# Mutating a nanobody against ribonuclease VapC

The target was ribonuclease VapC from a Micrarchaeota archaeon: MVLVDTSTVIDIGRGKKTAAQTVERAAAGGAPKVSAITLFELASSPRGFDEKTRRMLEAFAIVELSSEAAVEAGAAYRTLRSAGQDISALDSLIAGTALCTNEPLATANARHFQRIPNLRVITY

The starting nanobody, numbered sequentially rather than by an antibody scheme, was: QVQLQESGGGLVQAGGSLRLSCAGSGRTSSLDAMAWFRQAPGKEREFVSSIFFESGRTVYRDSVKGRFTIARDNAANAVYLQMNSLKPEDTAVYYCAASEDFFLFAYWGQGTQVTVSS

A model of the two together, with the target as the first chain:
Amino acid sequence: MVLVDTSTVIDIGRGKKTAAQTVERAAAGGAPKVSAITLFELASSPRGFDEKTRRMLEAFAIVELSSEAAVEAGAAYRTLRSAGQDISALDSLIAGTALCTNEPLATANARHFQRIPNLRVITY
Amino acid sequence: QVQLQESGGGLVQAGGSLRLSCAGSGRTSSLDAMAWFRQAPGKEREFVSSIFFESGRTVYRDSVKGRFTIARDNAANAVYLQMNSLKPEDTAVYYCAASEDFFLFAYWGQGTQVTVSS
């Protein structure tokens, strides 16, 4: 039970073994999860959503953005911005999804997420 | 170099069962996952199931959950796919794949045909 962010998907796709190993160990008997927000980021990138990454993600469970997760994301976004911390709207939506499902978030960019209250962050 | 060889395909009536085998040979000690994919005529290849060697974790495509079981024989560099309650839509060429990076499947077999008649 682990949600991966876009940076982690990219790292696994580039063959970074520490990222893949960390996610495999955190999955704990289920498919690792990826947000539909990450699919948007991959599809909108200049490189596009390539076949290798699509094939890799077939072993992941896609998590849709719920209204509850959107509200959690908005609260996290407001909290960090009020504290003078930058967070993108897309990162806040991924964080809101992890909070709503009560799952840890695996990321290459722990500093973006570690200030969000109650969010468990796994880094590698 | 890793070589993969599938076997066990064939023709079966709907509701029947088949067991696919995939034997790995060559430099298999670095493998950490194996998987089954399938491709029906005119369709894209799709994931069916995977097994991760260190944890024993298994993953299934939703449409096969409860009907298919992937298992590893540790004594013989092999994985099996037990396919029960087969449906015509399971008709495809089934490919074995292997990974040294958990999720990136670099090694592929030549495939074995499964045909489910109604």
């Amino acid at each position: 039970m682990v949600l991966v962010d876009t940076s982690t998907v990219i790292d696994i796709g580039r063959g970074k073994k520490t990222a893949a190993q960390t996610v495999e160990r955190a999955a704990a008997g289920g498919a690792p999860k990826v947000s539909a927000i990450t699919l948007f980021e991959l599809a909108s990138s200049p490189r596009g959503f390539d076949e290798k990454t699509r094939r890799m993600l077939e072993a992941f469970a896609i998590v849709e953005l719920s209204s509850e997760a959107a509200v959690e994301a908005g609260a996290a976004y407001r909290t960090l911005r009020s504290a003078g911390q930058d967070i993108s709207a897309l990162d806040s939506l991924i964080a809101g999804t992890a909070l709503c499902t009560n799952e840890p978030l695996a990321t290459a960019n722990a500093r973006h997420f570690q200030r969000i209250p109650n969010l468990r962050v796994i880094t590698y | 170099q890793v070589q993969l060889q599938e076997s066990g395909g064939g023709l079966v009536q709907a509701g029947g069962s088949l067991r696919l085998s995939c034997a790995g040979s060559g430099r298999t000690s670095s493998l950490d996952a194996m998987a089954w994919f399938r491709q029906a005529p005119g369709k894209e290849r799709e994931f069916v199931s995977s097994i991760f060697f260190e944890s024993g974790r298994t993953v299934y495509r939703d449409s096969v959950k409860g009907r298919f079981t992937i298992a590893r024989d540790n004594a013989a560099n092999a994985v099996y796919l037990q396919m029960n309650s087969l449906k015509p839509e399971d008709t495809a060429v089934y490919y074995c794949a292997a990974s040294e990076d958990f999720f990136l499947f670099a090694y592929w077999g030549q495939g074995t045909q499964v045909t489910v008649s109604s």

Every structure and binding outcome here came from computational prediction, and none was measured.

## Asp101 to Arg

Asp101, in the binder's CDR3 loop, rested against target Lys17. The Arg variant showed a large loss of predicted affinity relative to the starting design, which remained the incumbent, the best design so far. No reliable pose emerged, but replacing a negative charge with a positive one beside a lysine plausibly caused repulsion.

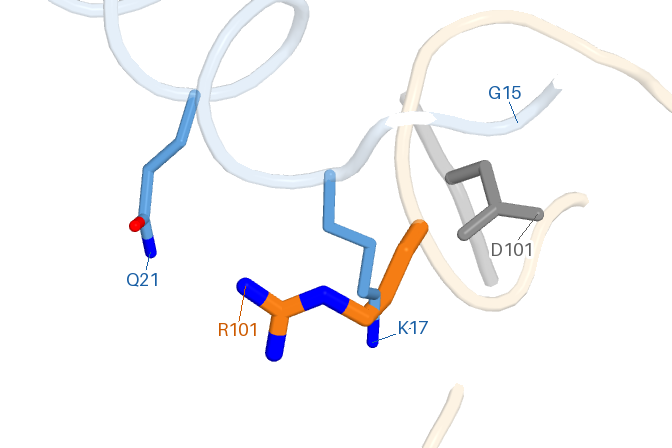
Asp101 to Arg is laid onto the earlier pose, with the old side chain gray, the new one orange, and target Gly15, Lys17 and Gln21 blue. The close-ups each come from a single predicted structure, whose polar contacts are dashed; the description keeps to bonds found in a majority of the models.

## Phe52 to Trp

Phe52 in CDR2 lay against target Glu24. With Trp there, the complex was predicted to be less stable than the incumbent's. The variant could not be placed with confidence; the larger double ring may have crowded the site.

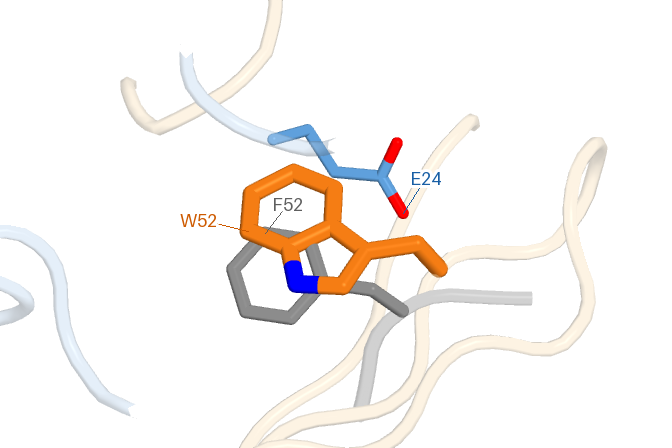
Phe52 to Trp is shown beside target Glu24.

## Leu104 to Lys

Leu104 in CDR3 touched target Gly13, Lys52 and Met56. Mutation to Lys pushed predicted binding downward. The new contacts were uncertain, but a charged amine probably made a poor neighbor for nonpolar Met56 and positive Lys52.

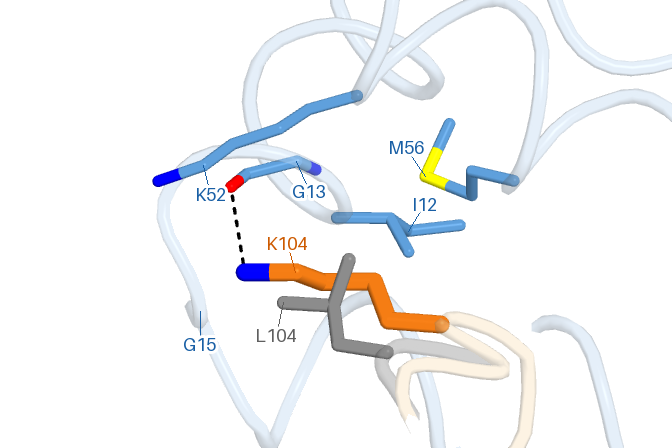
Leu104 to Lys is shown with target Gly13, Lys52 and Met56.

## Phe103 to Ile

Phe103 in CDR3 sat among target Ile12, Ala20, Val23, Glu24, Pro32, Met56 and Phe60. Ile in its place was predicted to be a severe impairment. No dependable pose resulted. Although also hydrophobic, Ile is short and branched, and it probably left part of this mostly nonpolar pocket empty.

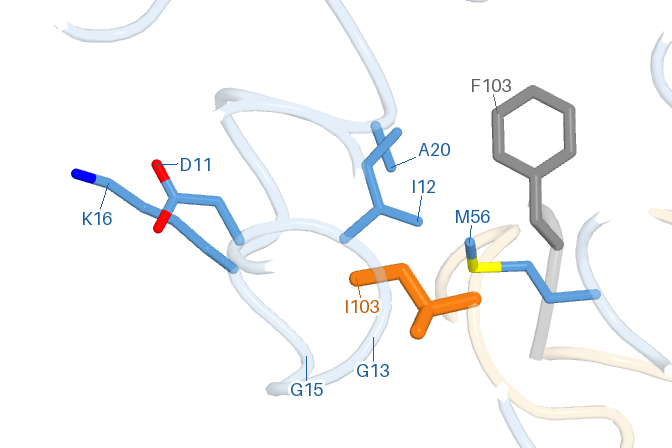
Phe103 to Ile is laid onto the earlier pose near target Ile12, Ala20 and Met56.

## Ser55 to Gly

Ser55 in CDR2 formed a hydrogen bond with target Glu24. The Gly variant was predicted to bind worse than the incumbent, and its placement was unclear. Gly has no hydroxyl to offer a carboxylate and also makes a loop more flexible, so either effect could have contributed.

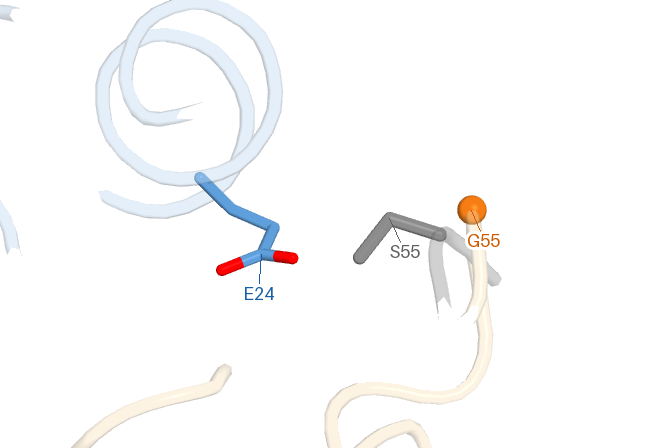
Ser55 to Gly is shown beside target Glu24.

## Phe103 to Trp

The binder's Phe103, in the pocket that included target Ile12, Val23 and Phe60, was next mutated to Trp. This variant gained predicted affinity and became the incumbent.

Trp103 kept most of the pocket contacts, traded target Met56 for Ala59, and formed a hydrogen bond to the backbone of Ala20. Its indole ring offers both a broad nonpolar face and an NH donor, which likely suited the site. The pose also shifted. In the binder's framework, Phe37 moved from target Arg55 to Glu58, and Arg45 gained a salt bridge to Glu58, while Phe47 lost its backbone hydrogen bond and packing with that residue. Some of the gain may have come from this rearrangement.

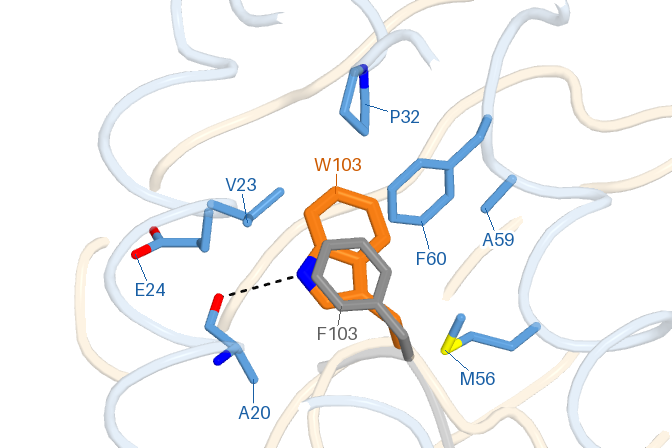
Phe103 to Trp is shown among target Ala20, Val23, Pro32, Met56, Ala59 and Phe60.

## Trp103 to Leu

The binder's Trp103 now occupied the pocket and bonded to the backbone of target Ala20. With Leu substituted, the complex was expected to be far less stable than the incumbent's. No trustworthy pose was found. As with Ile, hydrophobicity alone seemed insufficient without a large, flat ring.

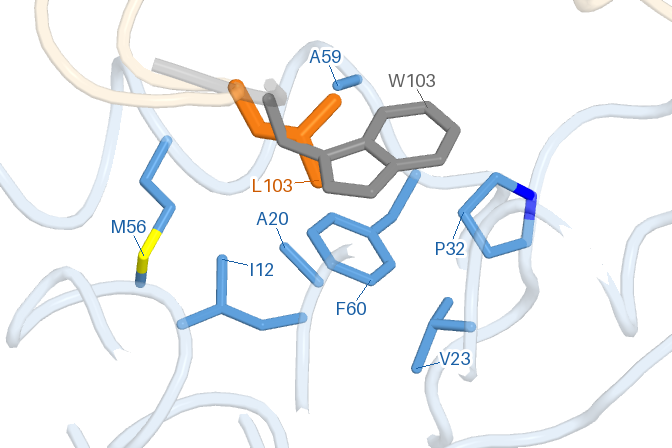
Trp103 to Leu is shown among target Ile12, Ala20, Val23 and Phe60.

## Asp32 to Phe

Asp32 in CDR1 only grazed target Lys17. Mutation to Phe drove predicted binding sharply downward and left the pose unresolved. So slight a contact did not explain the loss, though Asp may have supplied a useful charge or supported the loop's shape.

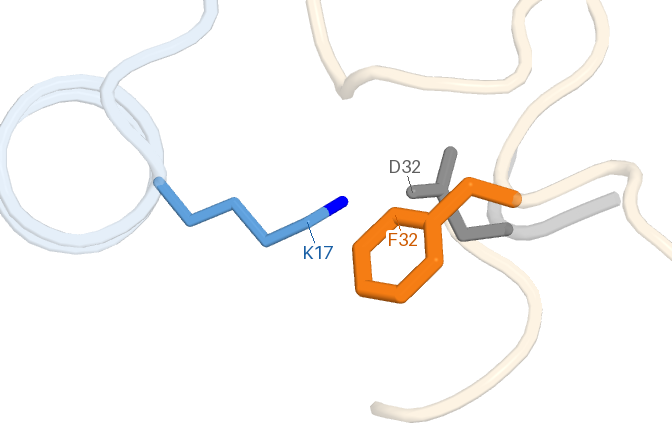
Asp32 to Phe is shown beside target Lys17.

## Phe102 to Ile

In the incumbent, Phe102 of CDR3 lay along target Lys17, Ala20 and Gln21. Ile there was a predicted improvement and was carried forward with Trp103. Ile102 kept target Ala20 and Gln21 and touched Glu24 instead of Lys17, while binder Arg57 lost its packing against Glu24. A smaller side chain may have fitted this helix face more comfortably.

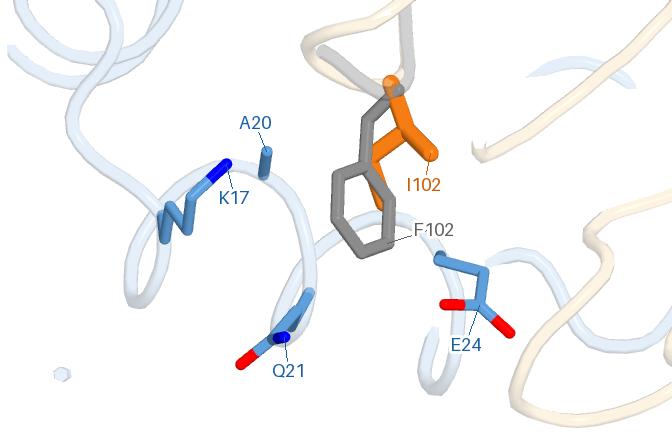
Phe102 to Ile is shown with target Lys17, Ala20, Gln21 and Glu24.

## Phe52 to Met

The binder's Phe52 still leaned on target Glu24. The Met variant was predicted to bind much worse than the new incumbent, and it had no well-defined pose. A flexible chain probably could not reproduce the rigid, flat surface of the ring.

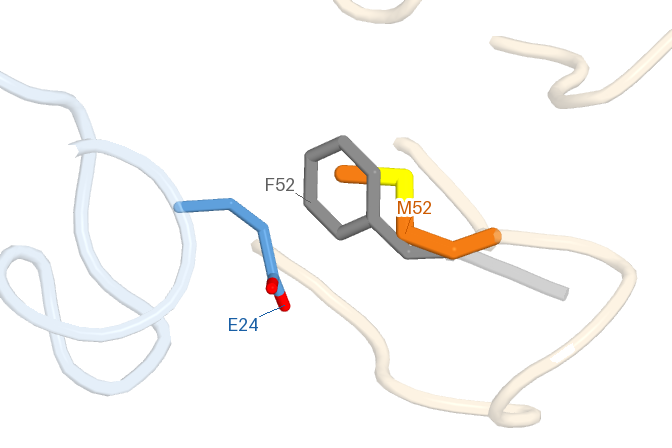
Phe52 to Met is shown next to target Glu24.

## Phe52 to Leu

The same CDR2 ring beside target Glu24 was then changed to Leu. The variant suffered a large loss of predicted affinity, and its contacts could not be assigned. Together with Trp and Met, this suggested that shape mattered here beyond simple hydrophobicity.

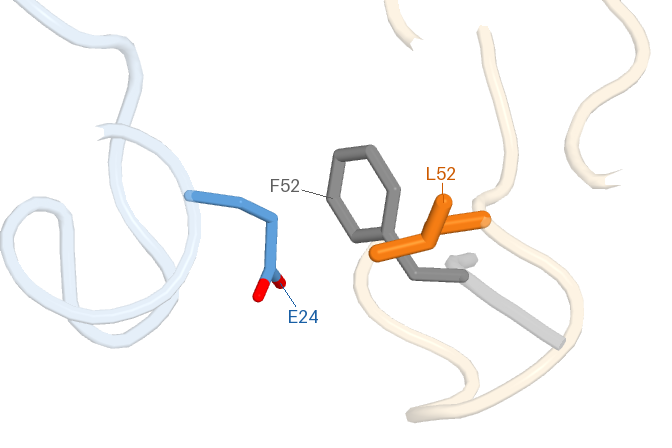
Phe52 to Leu is shown with target Glu24.

## Leu104 to Asn

By this stage the binder's Leu104 rested on target Met56. With Asn in its place, the modelled complex was far less stable. Asn104 still touched Met56 and added a hydrogen bond to the backbone of target Ile12. Elsewhere, binder Ile102 lost contact with target Glu24, and binder Arg57 was no longer close to the like charge of target Arg25. The new bond probably failed to repay the cost of stripping water from an amide at a nonpolar patch.

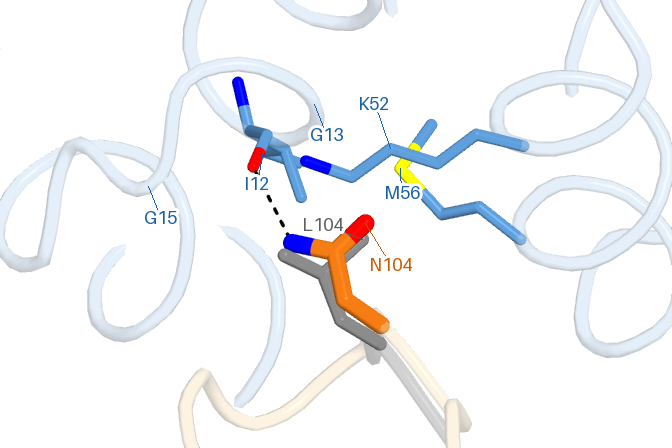
Leu104 to Asn is shown with target Ile12, Lys52 and Met56.

## Trp103 to Lys

The binder's Trp103 contacted target Ile12, Val23, Pro32 and Phe60, among others. Mutation to Lys sent predicted binding steeply downward, with no credible pose. Removing the ring and bringing a charge into a nonpolar pocket likely outweighed any attraction to nearby target Glu24.

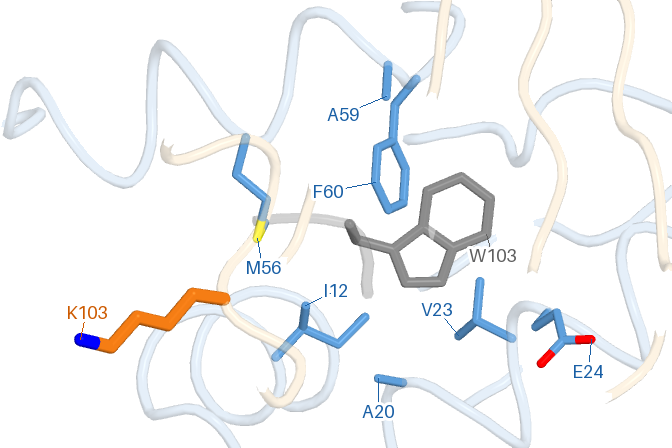
Trp103 to Lys is laid onto the earlier pose among target Ile12, Val23, Glu24 and Phe60.

## Ser55 to Asn

The binder's Ser55 retained its hydrogen bond to target Glu24. Asn there was computed to be a major impairment. Asn55 also bonded to Glu24, and binder Leu104 gained target Gly13, but binder Ile102 lost target Gln21 and Glu24. The longer side chain may have kept the bond at the expense of neighboring packing. Taken with Gly, this pointed to a need for a compact donor.

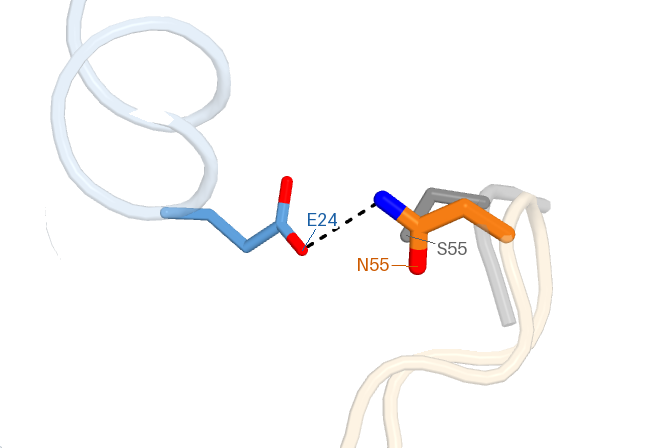
Ser55 to Asn is shown next to target Glu24.

## Arg57 to Lys

Arg57 in CDR2 formed a salt bridge with target Glu24 and lay against target Arg25 despite their like charges. The Lys variant was predicted to bind worse. Lys57 made a hydrogen bond to the backbone of Arg25 but no salt bridge. The reach and broad guanidinium group of Arg apparently mattered as well as its charge.

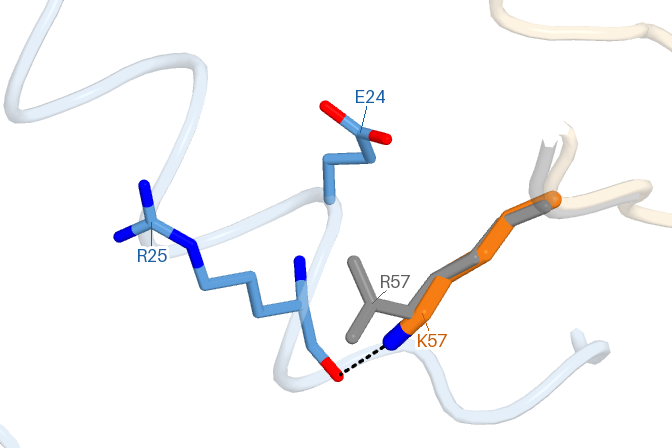
Arg57 to Lys is shown with target Glu24 and Arg25.

## Ile102 to His

The binder's Ile102 touched target Ala20, Gln21 and Glu24. The His variant gained predicted affinity and became the incumbent, with Trp103 retained.

His102 preserved those contacts and added a hydrogen bond to Glu24, likely because an imidazole can both pack and donate to a carboxylate. Changes elsewhere may also have helped. Binder Arg57 regained its packing against Glu24 and escaped the close like-charge approach to target Arg25. Binder Val59 moved from target Gly29 and Gly30 to Ala27, and framework Lys65 bonded to the backbone of Gly29.

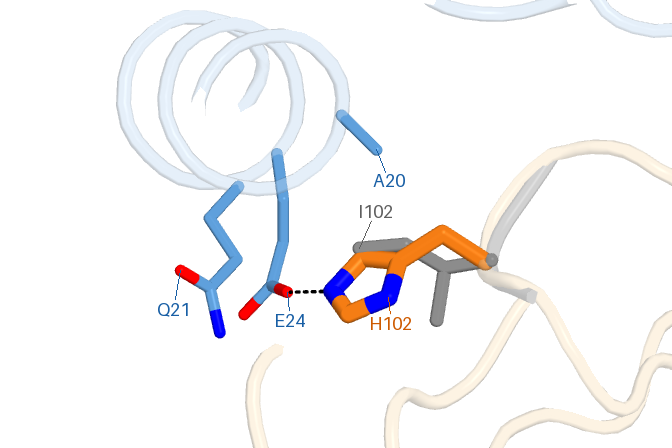
Ile102 to His is shown with target Ala20, Gln21 and Glu24.

## Asp101 to Trp

The binder's Asp101 now just brushed target Gly15. With Trp there, the complex was predicted to be less stable than the incumbent's. Trp101 spread over target Gly15, Lys16, Lys17 and Ala20, and binder Asp62 reached target Met1. However, binder Trp103 lost both its packing and its hydrogen bond with Ala20. The added ring seemingly gained surface by disturbing a more valuable interaction.

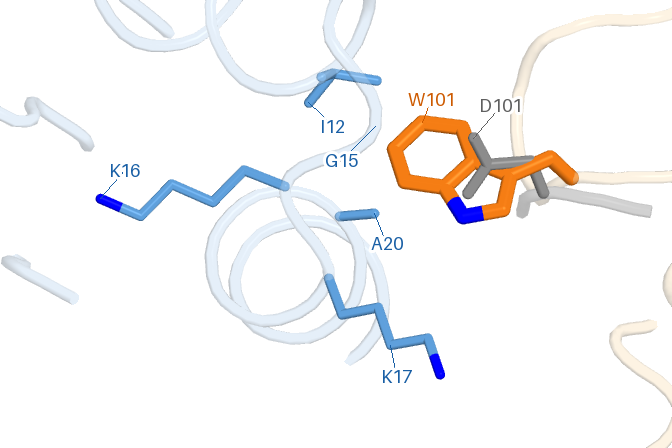
Asp101 to Trp is shown with target Gly15, Lys16, Lys17 and Ala20.

## Phe52 to Tyr

The binder's Phe52 remained against target Glu24, and mutation to Tyr added only a hydroxyl. This pushed predicted binding far below the incumbent's. Without a reliable pose the cause was unclear, though the ring's tip may have had no room to spare.

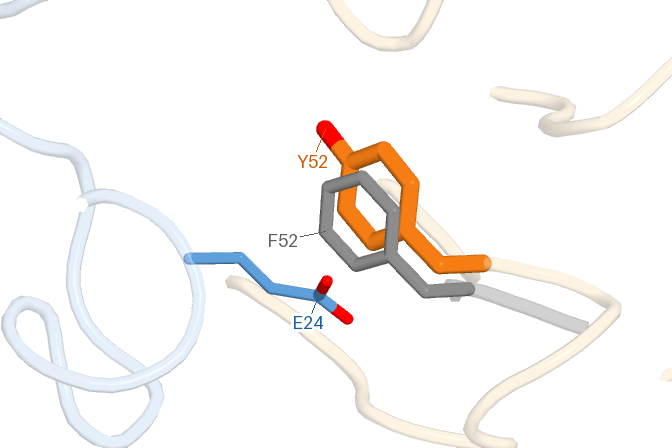
Phe52 to Tyr is shown alongside target Glu24.

## The final design

The best design overall carried Phe103 to Trp and Phe102 to His, the latter by way of Ile. It was predicted to bind far better than the starting nanobody, with moderate confidence in the modelled interface.

Its sequence was: QVQLQESGGGLVQAGGSLRLSCAGSGRTSSLDAMAWFRQAPGKEREFVSSIFFESGRTVYRDSVKGRFTIARDNAANAVYLQMNSLKPEDTAVYYCAASEDHWLFAYWGQGTQVTVSS

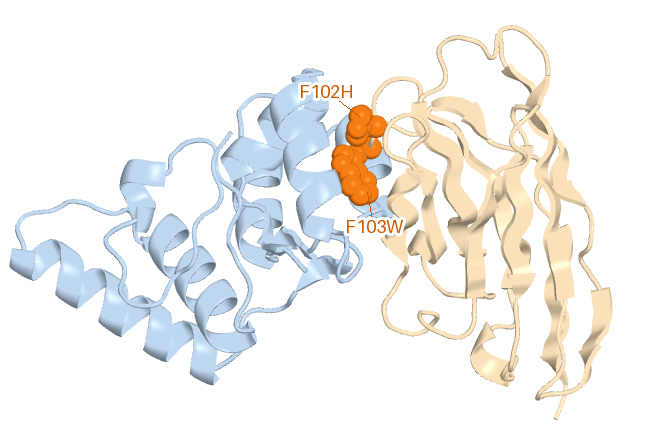
The whole final complex is shown with the target pale blue, the binder pale orange, and the mutated His102 and Trp103 side chains as orange spheres.

## What the predictions favored

The predictions favored a large aromatic anchor at binder position 103. Trp did best, occupying the target's nonpolar pocket while bonding to the backbone of Ala20. They also favored surrounding target Glu24 with complementary binder residues: Phe52 for packing, Ser55 as a compact donor, Arg57 for a salt bridge, and His102 for both packing and a hydrogen bond. Position 104 preferred nonpolar Leu against target Met56.

The framework contributed contacts too, although it was never mutated. Binder Phe37 and Arg45 met target Glu58, Phe47 lay against target Ala31 and Ala59, and Tyr60 and Lys65 bonded to the target backbone at Ala31 and Gly29, respectively.

Predicted binding suffered with aliphatic or charged residues at binder position 103, polar or charged ones at 104, and bulky replacements for Asp32 or Asp101. Even conservative exchanges at 52, 55 and 57 were disfavored, as were added contacts that came at the expense of the anchor's hold on target Ala20.